# Mutations of a minibinder against a catechol 2,3-dioxygenase

The site on this target, a catechol 2,3-dioxygenase from Myxococcota, posed a problem of mixed chemistry. A helical binder had to cover strands bearing valine, methionine and leucine while accommodating nearby histidines, glutamines and exposed backbone. All structures and binding outcomes described here were predicted, and none was measured.

Target sequence, possibly one domain of the enzyme: MTAVSPKATGIHHVSITVNDYERSRAFYTRLFELLGGQVVMDVVGAPHKHEGCRMMLLAAGQFMLGVWEAAPEHRGRAFDRYSVGLHHFAIALDSRAAIDEVHRRLVEAGVEILDAPAEYPYAPGYYAVFFTDPDGIKLELVHM

Starting binder, 81 residues: GELSADGRKQLQQMYKQLTRAVQEFLKNKDDPEKRKELKNEIKQIMEQILDFLKEQDADDERAIFKNVIPFIRQNLLGDEQ

Folding the sequences together gives this model.
């Protein structure tokens, strides 16, 4: 008898494809530094459909993000969170003060803020900020 | 624990070392013997990073690096194309 009780423990990683690699590289490098994380690596020639594909791997806490350069024929697509696909993703921070601090730095960097830090009625103490990356991908930082 | 400021600087240098080895692997897509040698070098660097993080008592950082390893192997170090 083999009794297994599967339990998810979190998201291991997310990978996104971006239009302008250098612009996204600068954005995500800075964001992850603000989150207490770092760039793990940034390479050219990853084995993908596109020759010379650039990609980077970033980590903060137990979360990893892969950022992959779109092949030339796939570039220029507008991100639309209301179409089938990604709507947004959220990264948890350890305090409201951390969310406020990152928000201040995002504003200083000229990042588009969709919704400023506030408590939202989704759950008791749900504190979040919403913003976009260079392609318009919706991002959230949350503490609860 | 957490990494000190010096520990984080050292980790960044080790990540740069790892990146250079992976980049060299990617450059050698038509040389299976060189790729095998580089995979062994990459493995050694990965073990050095795990050992460093253990010595620093940086449990959270070590846990994330354990996940970095399969990501790199799956997405960057594919052998038979």
């Amino acid at each position: 008898m083999t009794a297994v009780s599967p339990k998810a423990t979190g998201i291991h990683h997310v990978s996104i494809t971006v239009n302008d690699y250098e612009r996204s590289r600068a954005f995500y490098t800075r964001l992850f530094e603000l989150l207490g994380g770092q760039v793990v690596m940034d390479v050219v020639g990853a084995p993908h459909k596109h020759e010379g594909c650039r990609m980077m791997l970033l980590a903060a806490g137990q979360f990893m993000l892969g950022v992959w350069e779109a092949a030339p024929e796939h570039r220029g697509r507008a991100f639309d969170r209301y179409s089938v696909g990604l709507h947004h993703f959220a990264i948890a921070l350890d305090s409201r003060a951390a969310i406020d601090e990152v928000h201040r730095r995002l504003v200083e960097a000229g990042v588009e803020i969709l919704d400023a830090p506030a408590e939202y009625p989704y759950a008791p103490g749900y504190y979040a900020v919403f913003f976009t990356d260079p392609d318009g991908i919706k991002l959230e930082l949350v503490h609860m | 624990g957490e990494l000190s400021a010096d520990g984080r600087k050292q980790l960044q240098q080790m990540y740069k070392q790892l990146t250079r080895a992976v980049q060299e692997f990617l450059k050698n897509k038509d040389d299976p013997e060189k790729r095998k040698e580089l995979k062994n070098e990459i493995k050694q660097i990965m073990e050095q990073i795990l050992d460093f993080l253990k010595e620093q008592d940086a449990d959270d950082e070590r846990a994330i690096f354990k996940n970095v390893i399969p990501f790199i192997r799956q997405n960057l170090l594919g052998d038979e194309q």

Helices 1 and 3 of the binder faced the site. Each mutant was built on and compared with the reference, the best design up to that point. Residues below belong to the binder unless assigned to the target.

## Leucine 18 to phenylalanine, glutamate 61 to phenylalanine, phenylalanine 71 to glutamate

This mutant was predicted to bind less avidly than the starting design. Phe18 still met target Met41, but Phe61 lost the glutamate's hydrogen bond to target Gln38. Phe71 had covered target His13, Met55 and Leu57, whereas Glu71 only grazed that patch, plausibly because a carboxylate suits a largely nonpolar surface poorly.

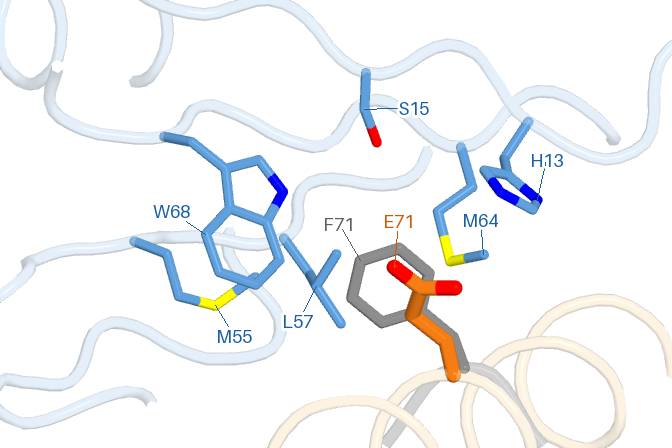
Phenylalanine 71 to glutamate near target His13, Met55 and Leu57, with the old side chain gray, the new one orange and target residues blue. Throughout, dashed lines are the polar contacts of just the one model drawn; only those that persist from model to model count as bonds in the text.

## Leucine 26 to phenylalanine, aspartate 60 to serine, leucine 76 to arginine

These mutations made the binder a far looser predicted partner, with no reliable placement on the target. Both leucines had rested against target Val43 and Ala46, and the backbone of Asp60 had hydrogen-bonded to target Gln62. Added bulk or charge may have disturbed the nonpolar contacts.

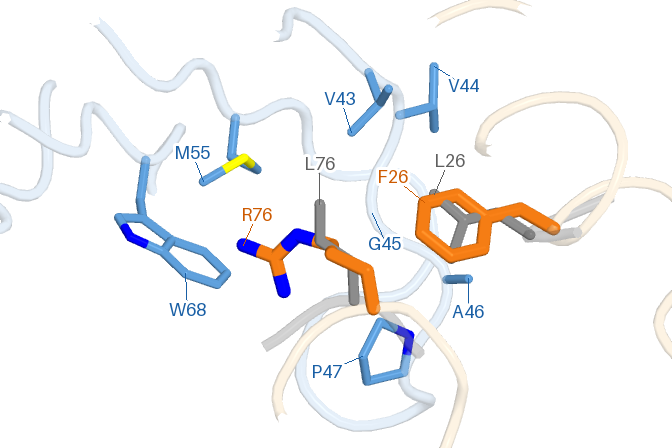
Leucine 76 to arginine and leucine 26 to phenylalanine beside target Val43 to Pro47, Met55 and Trp68.

## Leucine 11 to phenylalanine, phenylalanine 71 to methionine, leucine 76 to methionine

With these mutations in place, predicted binding fell sharply, and the docking was uncertain. Leu11 had been peripheral, but Phe71 and Leu76 had shared target Met55. Flexible methionines preserved nonpolar character there, but perhaps not the necessary shape.

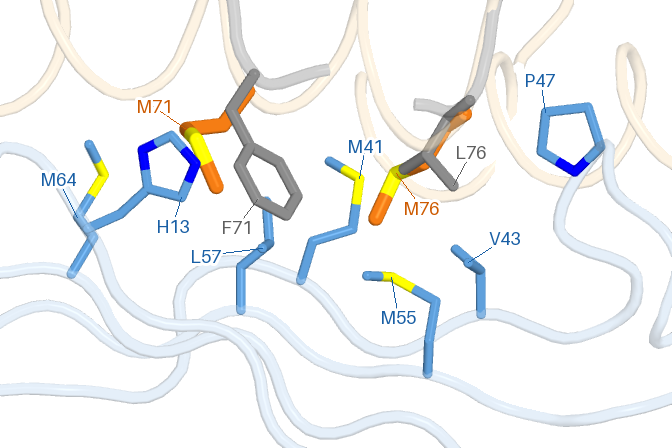
Phenylalanine 71 and leucine 76 to methionine near target His13, Val43, Met55 and Leu57.

## Asparagine 75 to glutamate

Predicted binding after this mutation was better than that of the reference, which the mutant replaced. Both side chains, on helix 3, lay against target Trp68. Glutamate's extra methylene may have fitted the indole better, although the contacts did not establish a cause.

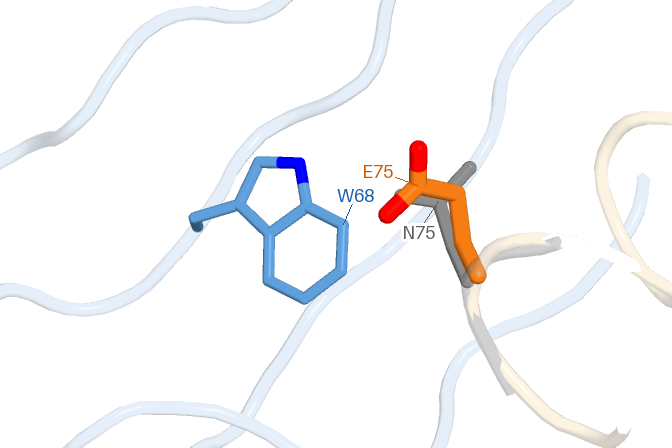
Asparagine 75 to glutamate beside target Trp68.

## Tyrosine 15 to asparagine, phenylalanine 71 to aspartate, glutamate 75 to aspartate

This mutant was expected to bind far less avidly, and no dependable complex emerged. It removed the rings covering target Val40 (Tyr15) and target Met55 and Leu57 (Phe71), and shortened the side chain at target Trp68. Short polar replacements probably buried too little surface.

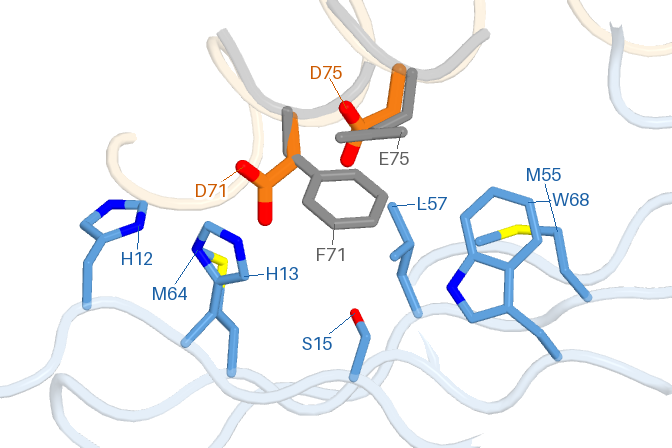
Phenylalanine 71 and glutamate 75 to aspartate near target His13, Met55, Leu57 and Trp68.

## Leucine 18 to tryptophan, leucine 26 to tyrosine, valine 68 to leucine

These enlargements gave a much looser modelled partner. Trp18 retained target Met41, but Tyr26 traded target Val43 for Pro47, and Leu68 lost target Leu57. A salt bridge formed between Glu75 and target Lys49, while the Lys29 bridge to target Glu51 and the Asn67 hydrogen bond to target His12 disappeared. The bulk may have shifted the helices.

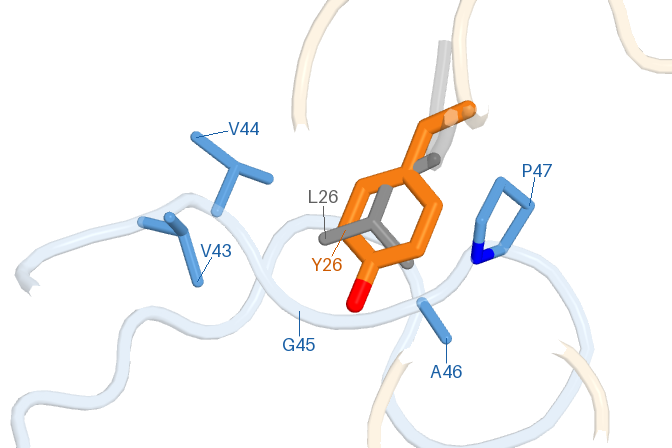
Leucine 26 to tyrosine beside target Val43 to Pro47.

## Glutamine 23 to tyrosine

With this mutation, predicted binding dropped steeply. Gln23, on helix 1, had hydrogen-bonded to the backbone of target Val44, whereas tyrosine merely leaned on that residue. Helix 3 also lost contacts with target His12, Val43 and Trp68, suggesting that the amide helped position the whole binder.

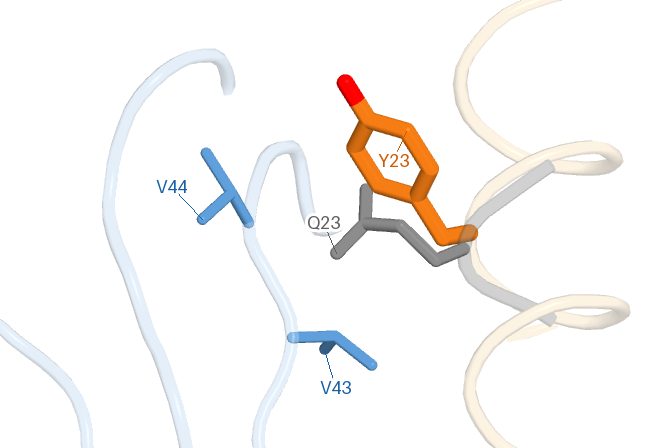
Glutamine 23 to tyrosine beside target Val43 and Val44.

## Leucine 11 to tryptophan, isoleucine 72 to alanine, glutamate 80 to lysine

Computed binding after these mutations was worse than that of the reference. Trp11 made fuller contact with target Gln38, and position 80 stayed off the interface. Ala72 still reached target Met41, but Thr19 no longer did, so the smaller side chain may have loosened packing around that methionine.

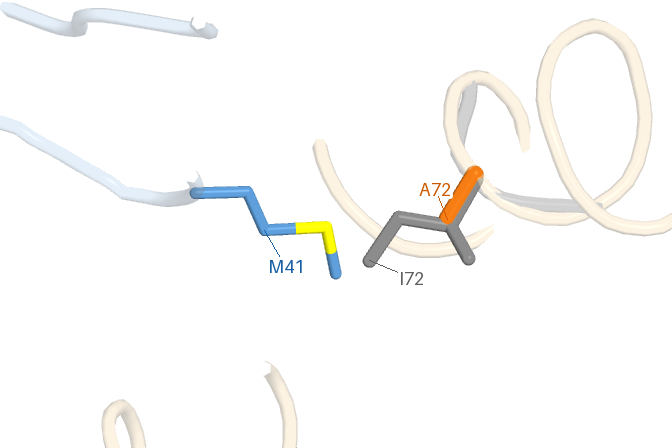
Isoleucine 72 to alanine beside target Met41.

## Isoleucine 64 to leucine, proline 70 to aspartate, leucine 76 to valine

This mutant was predicted to bind more avidly and became the reference. Leu64 kept target Gln62 and exchanged target Met64 for Ala59. Asp70 brushed target His12, while Val76 touched its target neighbours more lightly than leucine had. The contacts offered no clear explanation; removing a proline may have regularized helix 3, but that was not tested alone.

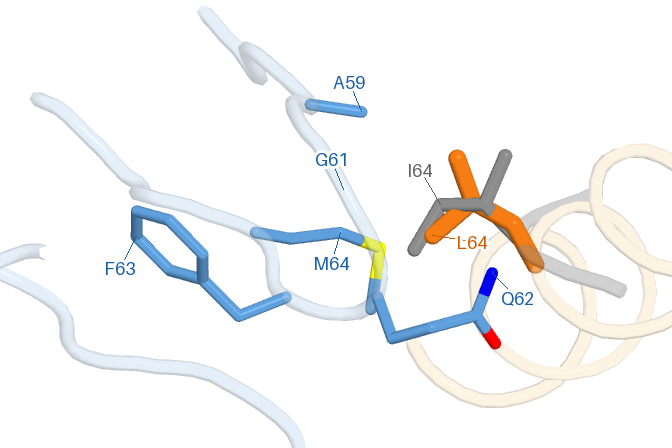
Isoleucine 64 to leucine near target Ala59, Gln62 and Met64.

## Leucine 26 to serine, glutamate 75 to serine, glycine 78 to isoleucine

These mutations produced a far looser predicted partner. Ser26 only skimmed target Val44 and Gly45, where leucine had covered target Val43, Gly45 and Ala46. Ser75 kept target Trp68 and gained a backbone hydrogen bond to target His48, and Ile78 grazed target Pro47. Those gains apparently could not offset the lost nonpolar surface.

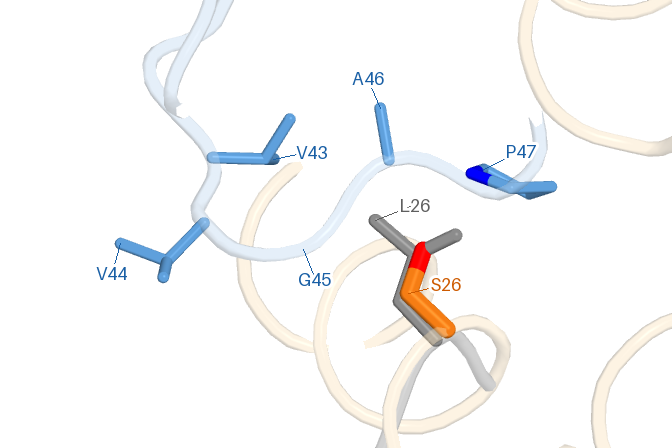
Leucine 26 to serine beside target Val43 to Pro47.

## Leucine 26 to methionine

With this mutation alone, modelled binding fell markedly. Methionine kept target Val43 but lost Gly45 and Ala46, and Glu75 left target Trp68. This loop appeared to favor leucine's branched shape over hydrophobicity in general.

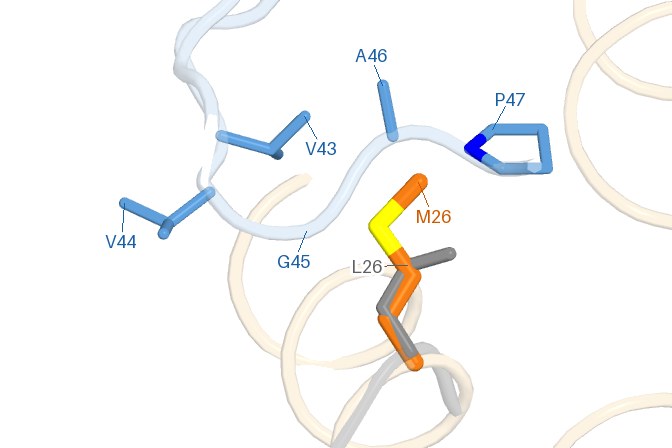
Leucine 26 to methionine beside target Val43 to Pro47.

## Isoleucine 72 to arginine

Predicted binding after this mutation was far worse than that of the reference. Arg72 still lay against target Met41, but Thr19 lost that contact. Despite new helix 3 contacts with target His48, Leu57 and Met64, a long, charged side chain probably fitted poorly in the nonpolar cluster.

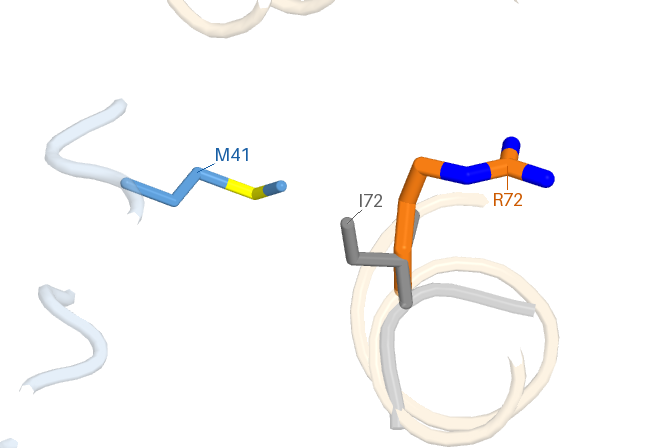
Isoleucine 72 to arginine beside target Met41.

## Tyrosine 15 to phenylalanine, leucine 18 to alanine, threonine 19 to valine

This mutant was expected to bind much less avidly. Phe15 kept target Val40 but lost Gln38, and Ala18 and Val22 both fell out of contact with target Met41. Val19 lacked the hydroxyl through which threonine had bonded to the backbone of target Val40, a plausible contributor to the decline.

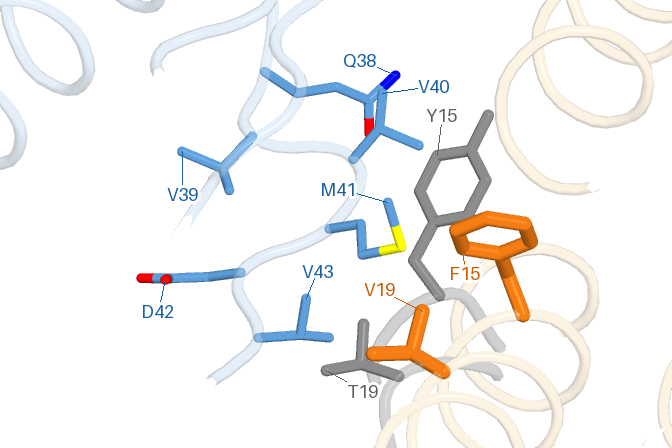
Threonine 19 to valine and tyrosine 15 to phenylalanine along target Gln38 to Val43.

## Lysine 39 to leucine, alanine 63 to arginine, valine 68 to isoleucine

These mutations made a tighter predicted partner, which became the reference. Arg63 hydrogen-bonded to target Gln62, which alanine had scarcely reached. Ile68 retained target Val40 and Met64, and Val76 settled against target Met55, while position 39, on helix 2, stayed away from the target. The new hydrogen bond or fuller packing could have been responsible.

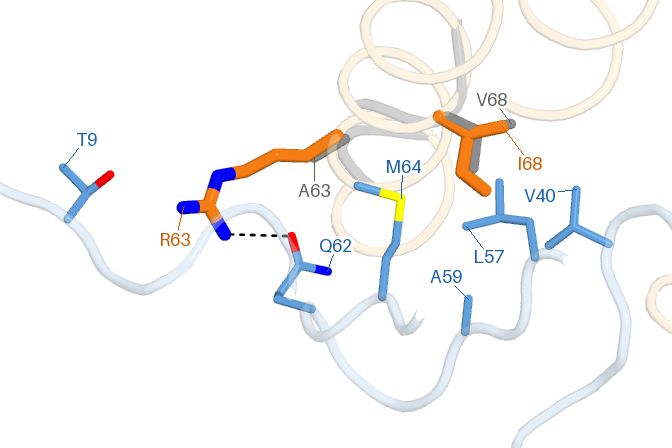
Valine 68 to isoleucine and alanine 63 to arginine near target Val40, Leu57, Gln62 and Met64.

## Glutamine 74 to glutamate

With this mutation, predicted binding stayed about level, and the reference was retained. Neither side chain made lasting contact with the target. Asn67 lost a hydrogen bond to target His12 without evident cost.

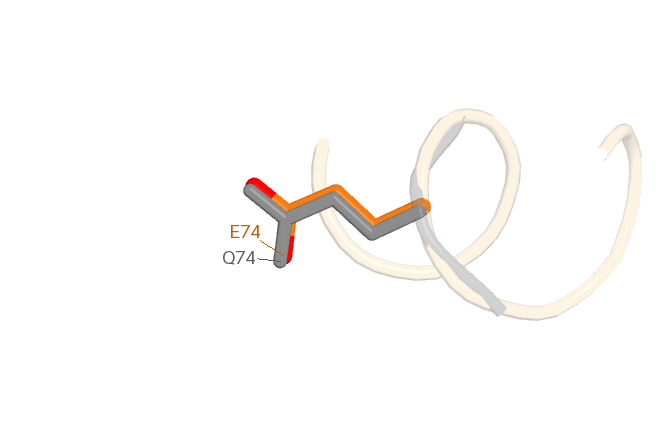
Glutamine 74 to glutamate, with no target residue close enough to draw.

## Serine 4 to aspartate, alanine 21 to valine, glutamate 47 to glutamine

Computed binding after these mutations was roughly on par with that of the reference, which was kept. None of the positions engaged the target before or after, which probably explained the tolerance.

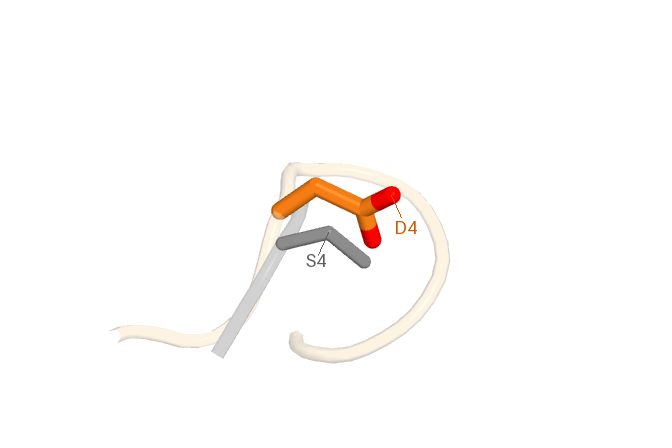
Serine 4 to aspartate, with no target residue nearby.

## Arginine 8 to lysine, leucine 18 to alanine, glutamate 61 to lysine

This mutant was predicted to bind less avidly. Lys8 lost arginine's hydrogen bond to target Gln38, Lys61 lost a light contact with the same residue, and Ala18 hardly reached target Met41. Keeping the charge at position 8 apparently did not substitute for the guanidinium group.

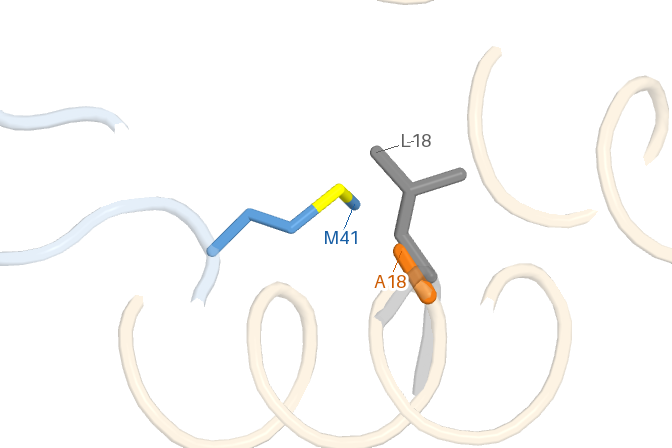
Leucine 18 to alanine beside target Met41.

## Arginine 8 to histidine, aspartate 70 to asparagine, glutamate 75 to isoleucine

These mutations gave a far looser modelled partner. His8 lost the hydrogen bond to target Gln38, and Asn70 remained marginal at target His12. Ile75 still met target Trp68, but Val76 left target Met55. The missing bond or the two lost negative charges may have contributed.

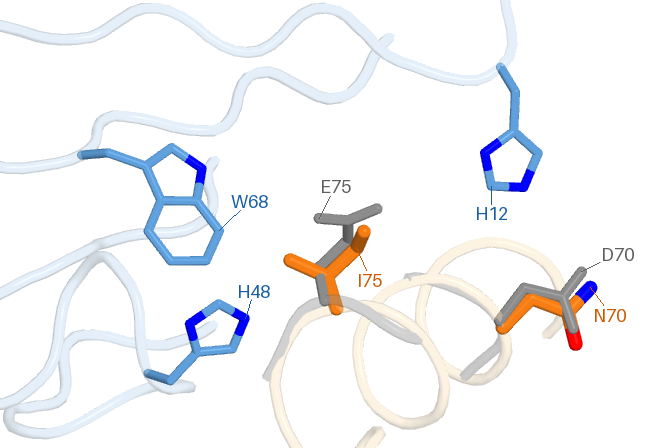
Glutamate 75 to isoleucine and aspartate 70 to asparagine near target His12, His48 and Trp68.

## The final design and the preferences of the site

The best design carried Leu39, Arg63, Leu64, Ile68, Asp70, Glu75 and Val76. It was predicted to bind far better than the starting design, through a confidently modelled interface.

Final binder: GELSADGRKQLQQMYKQLTRAVQEFLKNKDDPEKRKELLNEIKQIMEQILDFLKEQDADDERRLFKNIIDFIRQEVLGDEQ

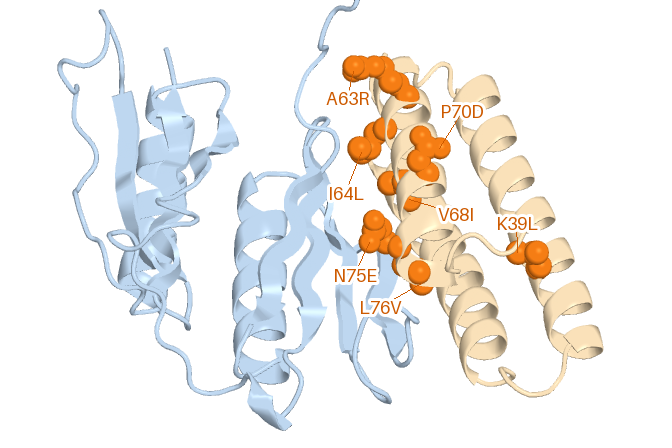
The final complex, with the target pale blue, the binder pale orange and side chains that differ from the start as orange spheres.

The predictions favored a closely fitted nonpolar core. Leu18, Val22, Ile72 and Val76 surrounded target Met41, Tyr15 and Ile68 covered target Val40, and Leu64 met target Ala59. Phe71 laid an aromatic ring across target His13, Met55 and Leu57, and Leu26 fitted target Val43, Gly45 and Ala46.

Around that core, they favored hydrogen bonds from Gln23 and Thr19 to the target backbone, Arg8 to target Gln38 and Arg63 to target Gln62, together with glutamate at position 75 against target Trp68. Single mutations supported Gln23, Leu26, Ile72 and Glu75 most directly; the other preferences were inferred from grouped mutations and contacts. The predictions argued against placing charge in the core, exchanging its side chains for much larger, smaller or more flexible ones, and removing the groups that bonded to the target backbone.